Antibody variants against a heavy-metal-associated domain

The binder covers a surface made of a charged helix, the loop leading into it and the neighboring strands. This surface belongs to a heavy-metal-associated domain-containing protein from Actinomycetota, and the binder is an antibody Fv. All structures and binding outcomes here are predictions from modeled interfaces, not measurements.

Target sequence: MDEFVLGVTGMDCGACERRIEVSLGKVAGVRRVFADHDANQVRVVLDQGGSEAAVRATITAAGFQVKL

Starting binder: VH: QVQLVQSGAEVKKPGSSVKVSCKASGGTYSDNQISWVRQAPGQGLEWMGWIDLTDSLKNYAQKFQGRVIITADESSNTAYMELNSLKSEDTAVYYCAKDGYYYDSSGNIIPIPGFSIWGQGTMVTVSS VL: DIVLTQTPLSLPVSLGDQASISCRSSQSLLQFFGNQKLHWYLQKPGQSPKLLIYKVSTRLSGVPDRFSGSGSGTDFTLKISRVEAEDLGVYFCSQDVTGTQITFGAGTKLELK

A model of the two together, with the target as the first chain:
Amino acid sequence: MDEFVLGVTGMDCGACERRIEVSLGKVAGVRRVFADHDANQVRVVLDQGGSEAAVRATITAAGFQVKL
Amino acid sequence: QVQLVQSGAEVKKPGSSVKVSCKASGGTYSDNQISWVRQAPGQGLEWMGWIDLTDSLKNYAQKFQGRVIITADESSNTAYMELNSLKSEDTAVYYCAKDGYYYDSSGNIIPIPGFSIWGQGTMVTVSS
Amino acid sequence: DIVLTQTPLSLPVSLGDQASISCRSSQSLLQFFGNQKLHWYLQKPGQSPKLLIYKVSTRLSGVPDRFSGSGSGTDFTLKISRVEAEDLGVYFCSQDVTGTQITFGAGTKLELK
């Protein structure tokens, strides 16, 4: 099980958090997602088959900007 | 100020379907999500799901997965909740609800987590 | 899903009493970022629910300061320092920790003795 935190900008409300959480929940291998617009961060817990690259791509496709 | 106005009360037979509408007016451009919450007589609140009106991204409560269909018409700023295969235990008031906001002293829009904006509720009665 | 258990289910009071309502979560609501998305609503008979307190302790504008929220982790409390007639009704707690499965407590009815 892998766990990491991404810097994410463009989240300005709780609805943005919900959008990211639902979008990432559909990504294969994503076990848990926590988004916080005040912190500009998204925490992701991956199962063994999960891909951080797929997570980053999904956040970008949802209209948000991923740092580092 | 955002207002949510719902369609009128309905009486349905078991096995049929109901579709309730919720029109948002005066909406904020930064938050287009509408949730559906129901309440059986004398009972608590059950969240059913939400939809984003801009692209119809949605999520359903596990209890209602497979029976509920939530849709949106962005041009009319309206969400719909359809519940299929109705049973007597689906008799309830169905609410739409959304997060609110306020303006700070500098004029910025500050979102309020939690449902501060509610529709008036739609009574759906399921009886044979 | 996160289950919220409210106690008591019925709370008889006299006007002017202090009232205290408990909401217990089946899982900790403490997340990596420290925020706890635990909210309190009041529903009066024949009305839609109204948000009172969000994120454990922040009162919505217009909510009297006799209402206070507190707690952390799994245990949360709503207190009313001096109950007024307008405070009677059913109180619900809710959680929106991940936004994928929002849940409510069963409610606590605040009513006159």

Binder residues are marked HC (heavy chain) or LC (light chain), and unmarked residues are the target's. Numbering is sequential along each chain. Each variant is compared with the working design, the best so far, which begins as the starting binder.

1. HC Asp55 in CDR-H2 forms a salt bridge with Arg19, while LC Val97 in CDR-L3 grazes Glu21 and Phe34. Will the target be bound less tightly after changing HC aspartate 55 to glutamine and LC valine 97 to alanine? Yes, weaker binding is predicted, and the starting design stays. No reliable pose emerges. Losing the charge opposite Arg19 is a plausible cause, though either change could be responsible.

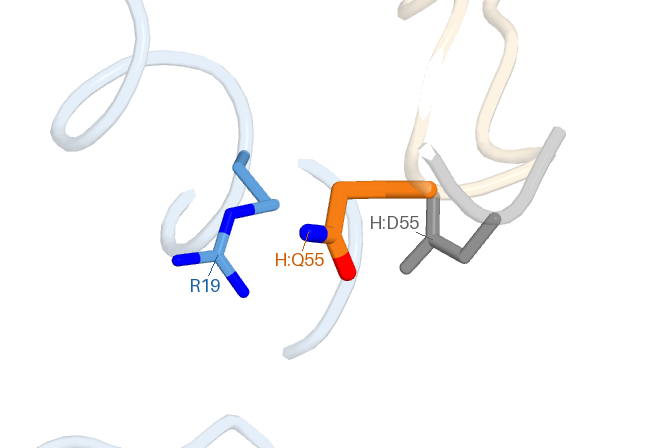
HC aspartate 55 to glutamine beside Arg19, with the old side chain gray, the new one orange and target residues blue, as in all close-ups. Dashes in these pictures mark polar contacts in a single prediction; a bond that most other predictions lack is treated as absent in the text.

2. HC Trp50 in CDR-H2 rests on Arg18 and Val22, and LC Lys37 in CDR-L1 pairs with Glu17. Is it worth changing HC tryptophan 50 to phenylalanine and LC lysine 37 to tyrosine? Not for binding, which is expected to stay about level, so neither is kept. The binder docks differently: HC Phe50 only brushes Val22, while LC Tyr37 lies against Arg19 and hydrogen-bonds to the Ala62 backbone. The tie therefore says little about either residue in the original pose.

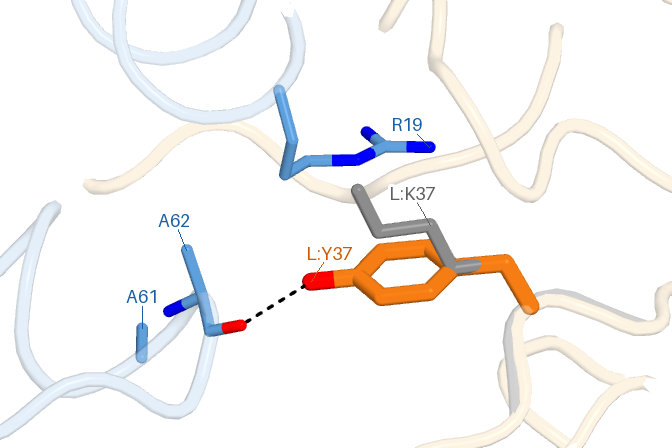
LC lysine 37 to tyrosine near Arg19, Ala61 and Ala62, with the old binder laid onto the new pose.

3. HC Asp52 in CDR-H2 also pairs with Arg19, and HC Pro111 in CDR-H3 touches Cys13. Does changing HC aspartate 52 to tryptophan and HC proline 111 to phenylalanine improve predicted binding? No, it is roughly neutral, and the working design stands. HC Trp52 covers Ala15 and Arg19, and HC Phe111 meets Asp12 and Cys13. This added packing may just offset the lost salt bridge and contacts lost elsewhere with Ala15, Phe34 and Arg43.

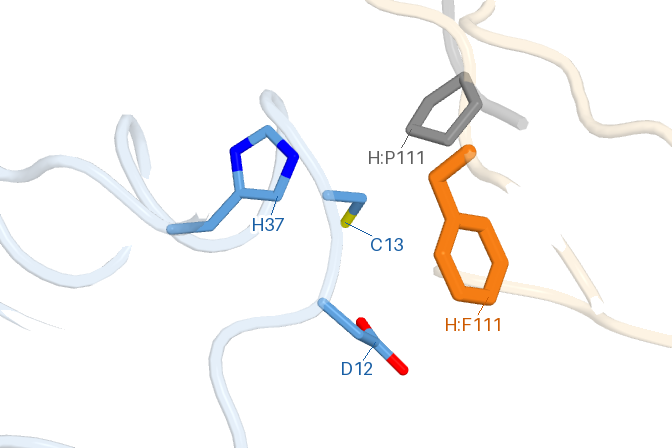
HC proline 111 to phenylalanine, with Asp12, Cys13 and His37.

4. HC Leu57 in CDR-H2 lies on Arg19 and Val22, and HC Asp99 in CDR-H3 forms a salt bridge with Arg18. Will changing HC leucine 57 to valine and HC aspartate 99 to serine loosen binding? Yes, the prediction is weaker, and both are dropped. The complex cannot be modeled with confidence. Valine has less reach and serine has no charge, so either could weaken the hold on the helix.

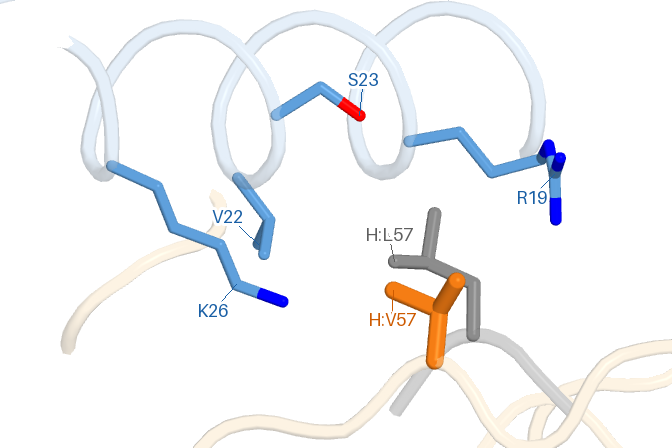
HC leucine 57 to valine, with Arg19, Val22, Ser23 and Lys26.

5. HC Asp99 pairs with Arg18, while LC Phe33 in CDR-L1 sits on the strands at Phe34, Asp36, Gln41, Val42 and Arg43. Is it worth changing HC aspartate 99 to glutamate and LC phenylalanine 33 to tryptophan? Probably, yes: a gain is predicted, and this becomes the working design. HC Glu99 keeps the salt bridge. LC Trp33 leaves Val42 but adds Ala35, Ala39 and a hydrogen bond to Gln41. Elsewhere, LC Val97 settles on Phe34 and LC Asp96 loses its bridge to Arg18. The broader ring, with its hydrogen-bond donor, plausibly suits this partly polar surface, but neither change is tested alone.

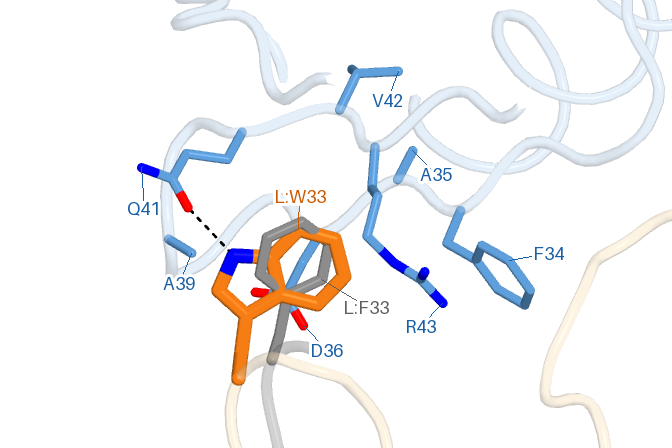
LC phenylalanine 33 to tryptophan, with Phe34, Ala35, Asp36, Ala39, Gln41, Val42 and Arg43.

6. HC Gln33 in CDR-H1 touches Ala15 and hydrogen-bonds to its backbone and to Arg18, whereas LC Ile102 in CDR-L3 makes no lasting contact. Does changing HC glutamine 33 to glutamate and LC isoleucine 102 to tyrosine improve binding? No, predicted binding worsens, and the variant is set aside. There is no dependable pose. Glutamate cannot donate a hydrogen bond to the backbone, and tyrosine might disturb its own loop, but the cause is unresolved.

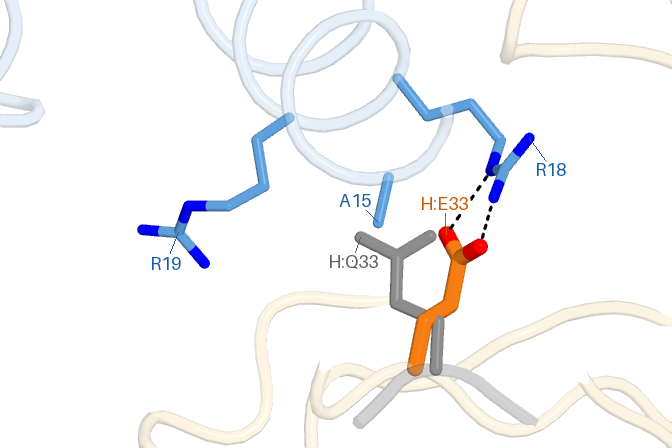
HC glutamine 33 to glutamate, with Ala15, Arg18 and Arg19.

7. HC Tyr29 in CDR-H1 skims Asp12 and Cys13, and the backbone of LC Gly99 in CDR-L3 hydrogen-bonds to Glu21. Will the target be held less tightly after changing HC tyrosine 29 to asparagine and LC glycine 99 to lysine? Yes, according to the prediction, so neither is kept. The binder's placement becomes uncertain. A backbone this close to the helix may leave no room for lysine, though the lost tyrosine could also matter.

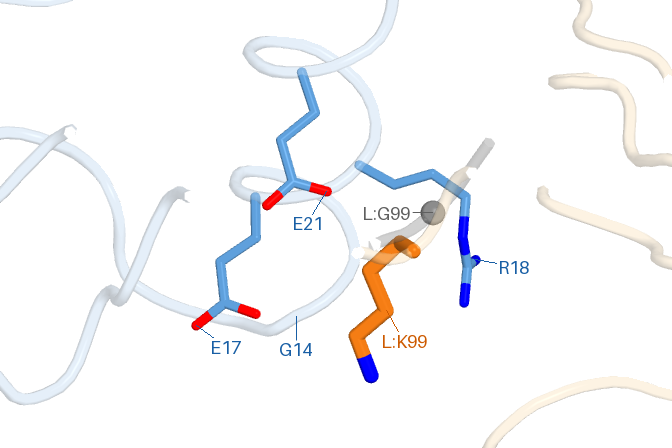
LC glycine 99 to lysine, with Gly14, Glu17, Arg18 and Glu21.

8. HC Gln33 still touches Ala15 and hydrogen-bonds to it and Arg18. Is changing HC glutamine 33 to aspartate worthwhile on its own? Probably, yes: binding is predicted to rise, and the change is carried forward. HC Asp33 touches Ala15 without either hydrogen bond. HC Trp50 now reaches Arg19, HC Leu57 and the HC Lys58 backbone reach Lys26, and LC Thr98 leaves Phe34. The shorter side chain may let CDR-H2 settle closer to the helix.

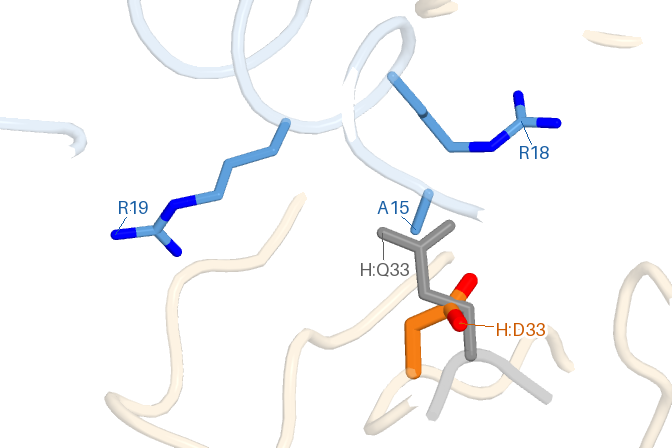
HC glutamine 33 to aspartate, with Ala15, Arg18 and Arg19.

9. HC Asp33 now rests on Ala15. Does changing HC aspartate 33 to glutamate improve binding? No, it is predicted to make binding far worse, and aspartate stays. HC Glu33 gains a salt bridge to Arg18, but HC Trp50 loses Arg19 and HC Leu57 loses Val22 and Lys26. Since the charge is the same, the extra length probably does the harm by displacing the packing on the helix. That would also fit variants 6 and 8.

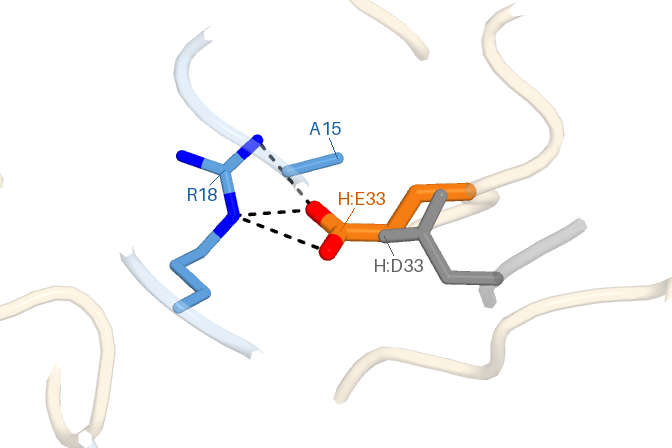
HC aspartate 33 to glutamate, with Ala15 and Arg18.

10. LC Lys37 forms a salt bridge with Glu17. Will changing only LC lysine 37 to tyrosine weaken binding? Yes, a large loss is predicted, and lysine stays. No trustworthy pose is found. This docking arrangement seems to need the lysine, since tyrosine holds level in variant 2 only alongside another change and in a different pose.

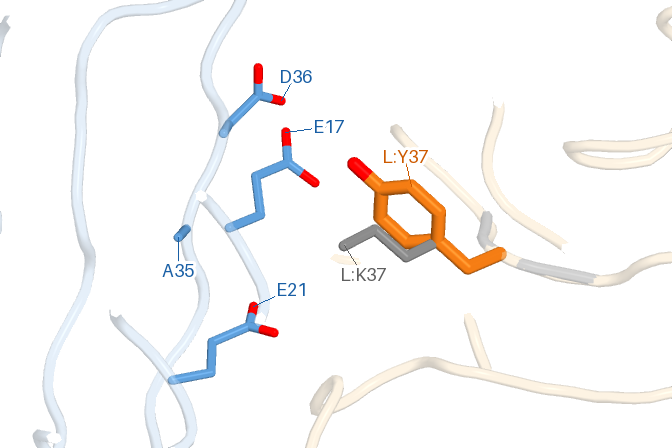
LC lysine 37 to tyrosine near Glu17, Glu21, Ala35 and Asp36, with the variant laid onto the earlier design's pose.

11. HC Asp31 in CDR-H1 lies against Gly14. Is it worth changing HC aspartate 31 to lysine? Not for binding: little difference is expected, and it is not adopted. HC Lys31 pairs with Asp12 and touches Cys13, while HC Asp33 gains a bridge to Arg18 and HC Glu99 engages Gly14. However, HC Asp33 leaves Ala15, and HC Pro111 leaves Gly14 and His37. The gains and losses appear to cancel.

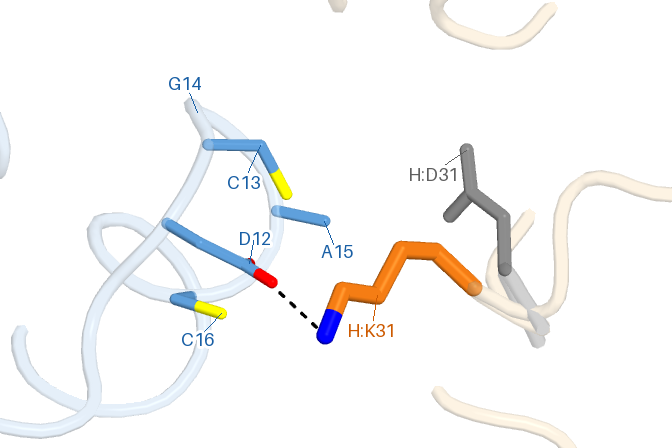
HC aspartate 31 to lysine, with Asp12, Cys13, Gly14, Ala15 and Cys16.

12. HC Lys58 in CDR-H2 hydrogen-bonds to Lys26 through its backbone, and LC Thr98 in CDR-L3 lightly touches Glu21 and Val33. Does changing HC lysine 58 to tyrosine and LC threonine 98 to asparagine improve predicted binding? No, it is about neutral, and the working design stands. HC Tyr58 keeps the bond, which needs no particular side chain. LC Asn98 reaches Phe34 with no evident net benefit.

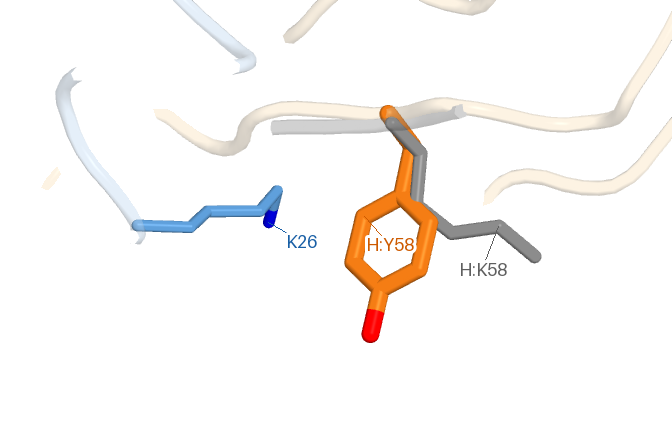
HC lysine 58 to tyrosine beside Lys26.

13. HC Pro111 now lies against Gly14 and His37, and LC Phe32 in CDR-L1 rests on Arg43. Will the target be bound less tightly after changing HC proline 111 to valine and LC phenylalanine 32 to leucine? Yes, far less tightly in the prediction, so both are dropped. The model yields no convincing complex. Valine may alter the shape of CDR-H3, and leucine offers arginine no flat ring, but their effects cannot be separated.

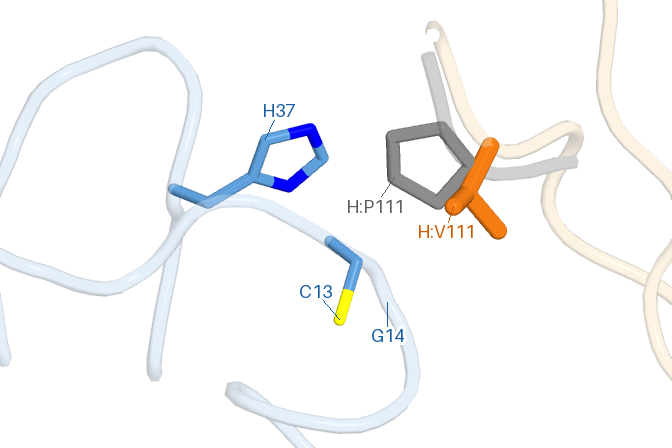
HC proline 111 to valine, with Cys13, Gly14 and His37.

14. HC Asp31 touches Gly14, and LC Asp96 in CDR-L3 once again bridges to Arg18 in the working design. Is it worth changing HC aspartate 31 to methionine and LC aspartate 96 to asparagine? Probably not: binding is predicted to fall, and neither is kept. HC Met31 has no stable contact, and LC Asn96 only grazes Arg18. New hydrogen bonds form to Asp36 and the Val33 backbone, but the one to Gln41 disappears, as does some packing on Lys26 and Gly14. The losses apparently outweigh the gains.

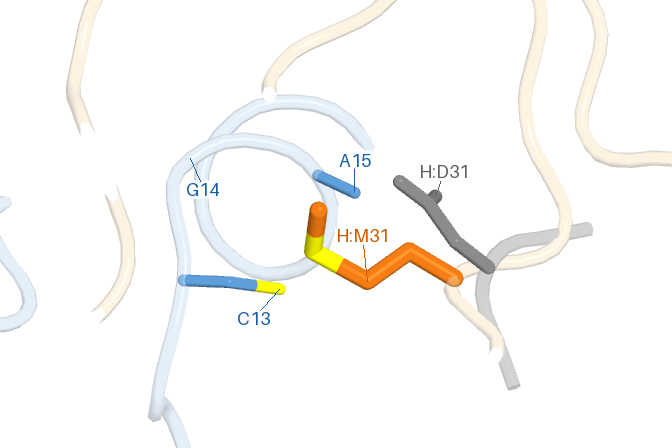
HC aspartate 31 to methionine, with Cys13, Gly14 and Ala15.

15. LC Phe32 rests on Arg43, and LC Asp96 pairs with Arg18. Does changing LC phenylalanine 32 to methionine and LC aspartate 96 to asparagine improve binding? No, the prediction is roughly unchanged, and the working design stays. LC Met32 touches both Val5 and Arg43. LC Asn96 again makes little contact, but HC Asp33 picks up a bridge to Arg18. Another acid can seemingly stand in for LC Asp96.

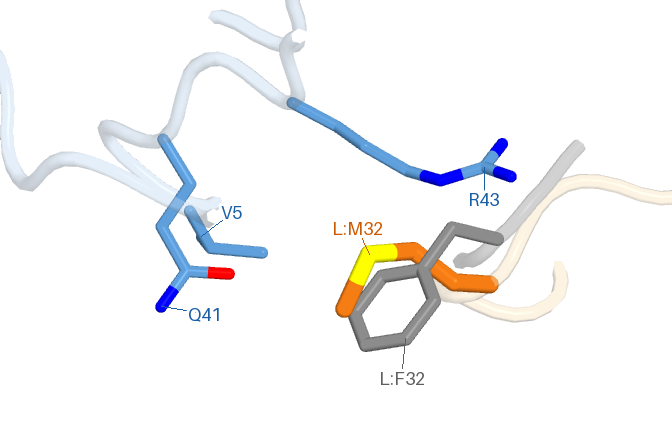
LC phenylalanine 32 to methionine, with Val5, Gln41 and Arg43.

16. LC Gln27 in CDR-L1 has no persistent contact with the target. Will changing LC glutamine 27 to lysine loosen binding? No, it is expected to be about equally tight, and glutamine stays. The lysine also finds no partner, which probably explains the result.

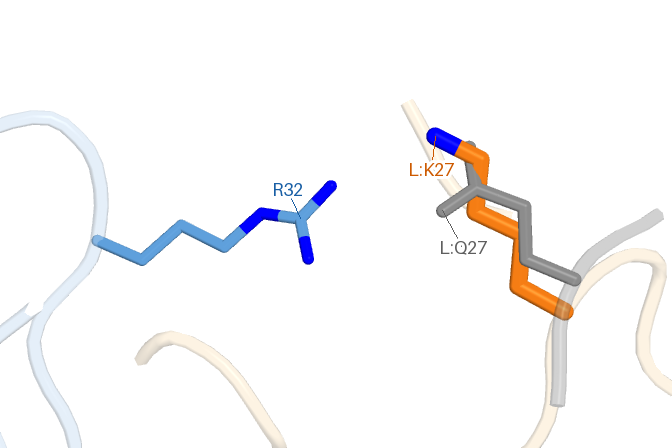
LC glutamine 27 to lysine, with Arg32.

17. LC Phe32 lies on Arg43, and LC Thr98 brushes Glu21 and Val33. Is it worth changing LC phenylalanine 32 to leucine and LC threonine 98 to lysine? Probably not: weaker binding is predicted, and both are dropped. LC Leu32 still touches Arg43, while LC Lys98 grazes Arg32, where like charges may repel. Leucine also appears in variant 13, so it remains a suspect too.

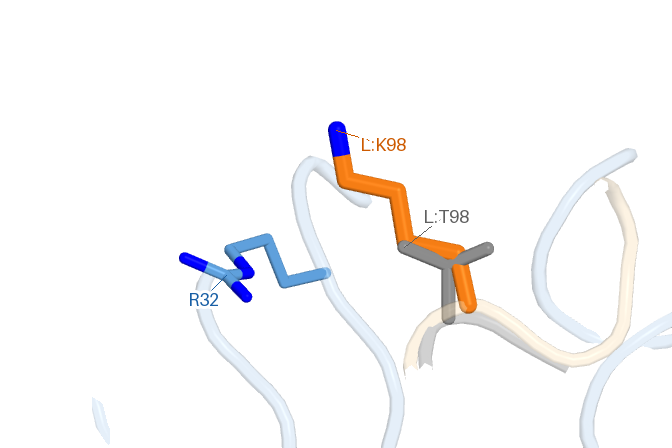
LC threonine 98 to lysine, with Arg32.

18. HC Asn59 in CDR-H2 sits on Val22, and LC Thr98 makes only slight contact with Glu21 and Val33. Does changing HC asparagine 59 to leucine and LC threonine 98 to glutamine improve binding? Yes, a large gain is predicted, and both are carried forward. HC Leu59 stays on Val22, and LC Gln98 lies against Phe34. A nonpolar side chain is a natural match for valine, and reaching Phe34 brings no net gain in variant 12. Both points hint at the leucine, but neither change is isolated.

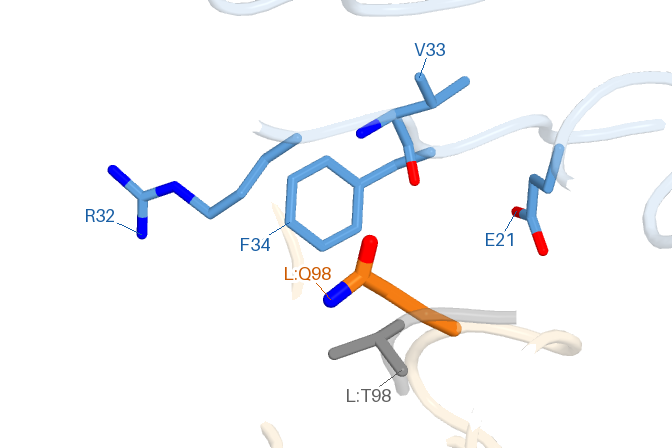
LC threonine 98 to glutamine, with Glu21, Arg32, Val33 and Phe34.

Variant 18 is the best design overall, with a confidently modeled interface and predicted binding far better than at the start. It carries HC Asp33, HC Leu59, HC Glu99, LC Trp33 and LC Gln98.

Final binder: VH: QVQLVQSGAEVKKPGSSVKVSCKASGGTYSDNDISWVRQAPGQGLEWMGWIDLTDSLKLYAQKFQGRVIITADESSNTAYMELNSLKSEDTAVYYCAKEGYYYDSSGNIIPIPGFSIWGQGTMVTVSS VL: DIVLTQTPLSLPVSLGDQASISCRSSQSLLQFWGNQKLHWYLQKPGQSPKLLIYKVSTRLSGVPDRFSGSGSGTDFTLKISRVEAEDLGVYFCSQDVQGTQITFGAGTKLELK

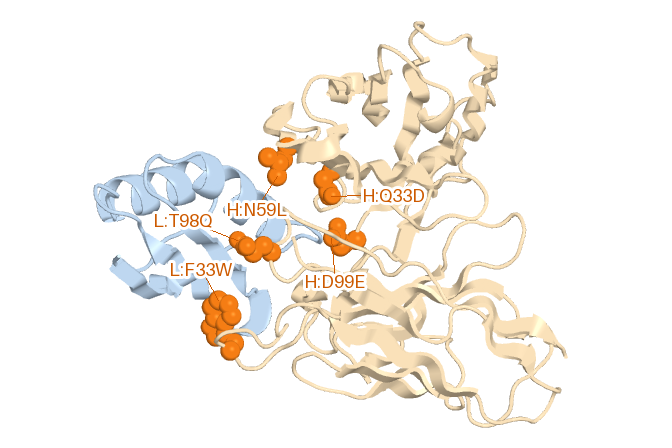
The whole final complex, with the target pale blue, the binder pale orange and the side chains that differ from the start as orange spheres.

On the target's helix, the predictions favor nonpolar packing surrounded by matched charges. HC Trp50, HC Leu57 and HC Leu59 cover Val22. Acids at HC 52 and HC 55 face Arg19, another at HC 99 faces Arg18, and LC Lys37 pairs with Glu17. Beside Ala15, HC 33 does best with a short aspartate.

Across the strands and the turn between them, the favored design has a broad tryptophan at LC 33, phenylalanine at LC 32 against Arg43, and LC Lys55 paired with Asp38. LC Val97 and LC Gln98 touch Phe34, while LC Gly99 and HC Pro111 fit close against the target. Many of these residues are tested only in pairs or never varied, so their individual value is uncertain.

The clearest things to avoid are glutamate at HC 33 and, in this pose, tyrosine at LC 37. Paired changes also advise caution with leucine at LC 32, lysine at LC 98 or LC 99, and neutral replacements for the acids at HC 55 or HC 99. A new salt bridge brings no predicted gain here when it comes at the cost of existing packing.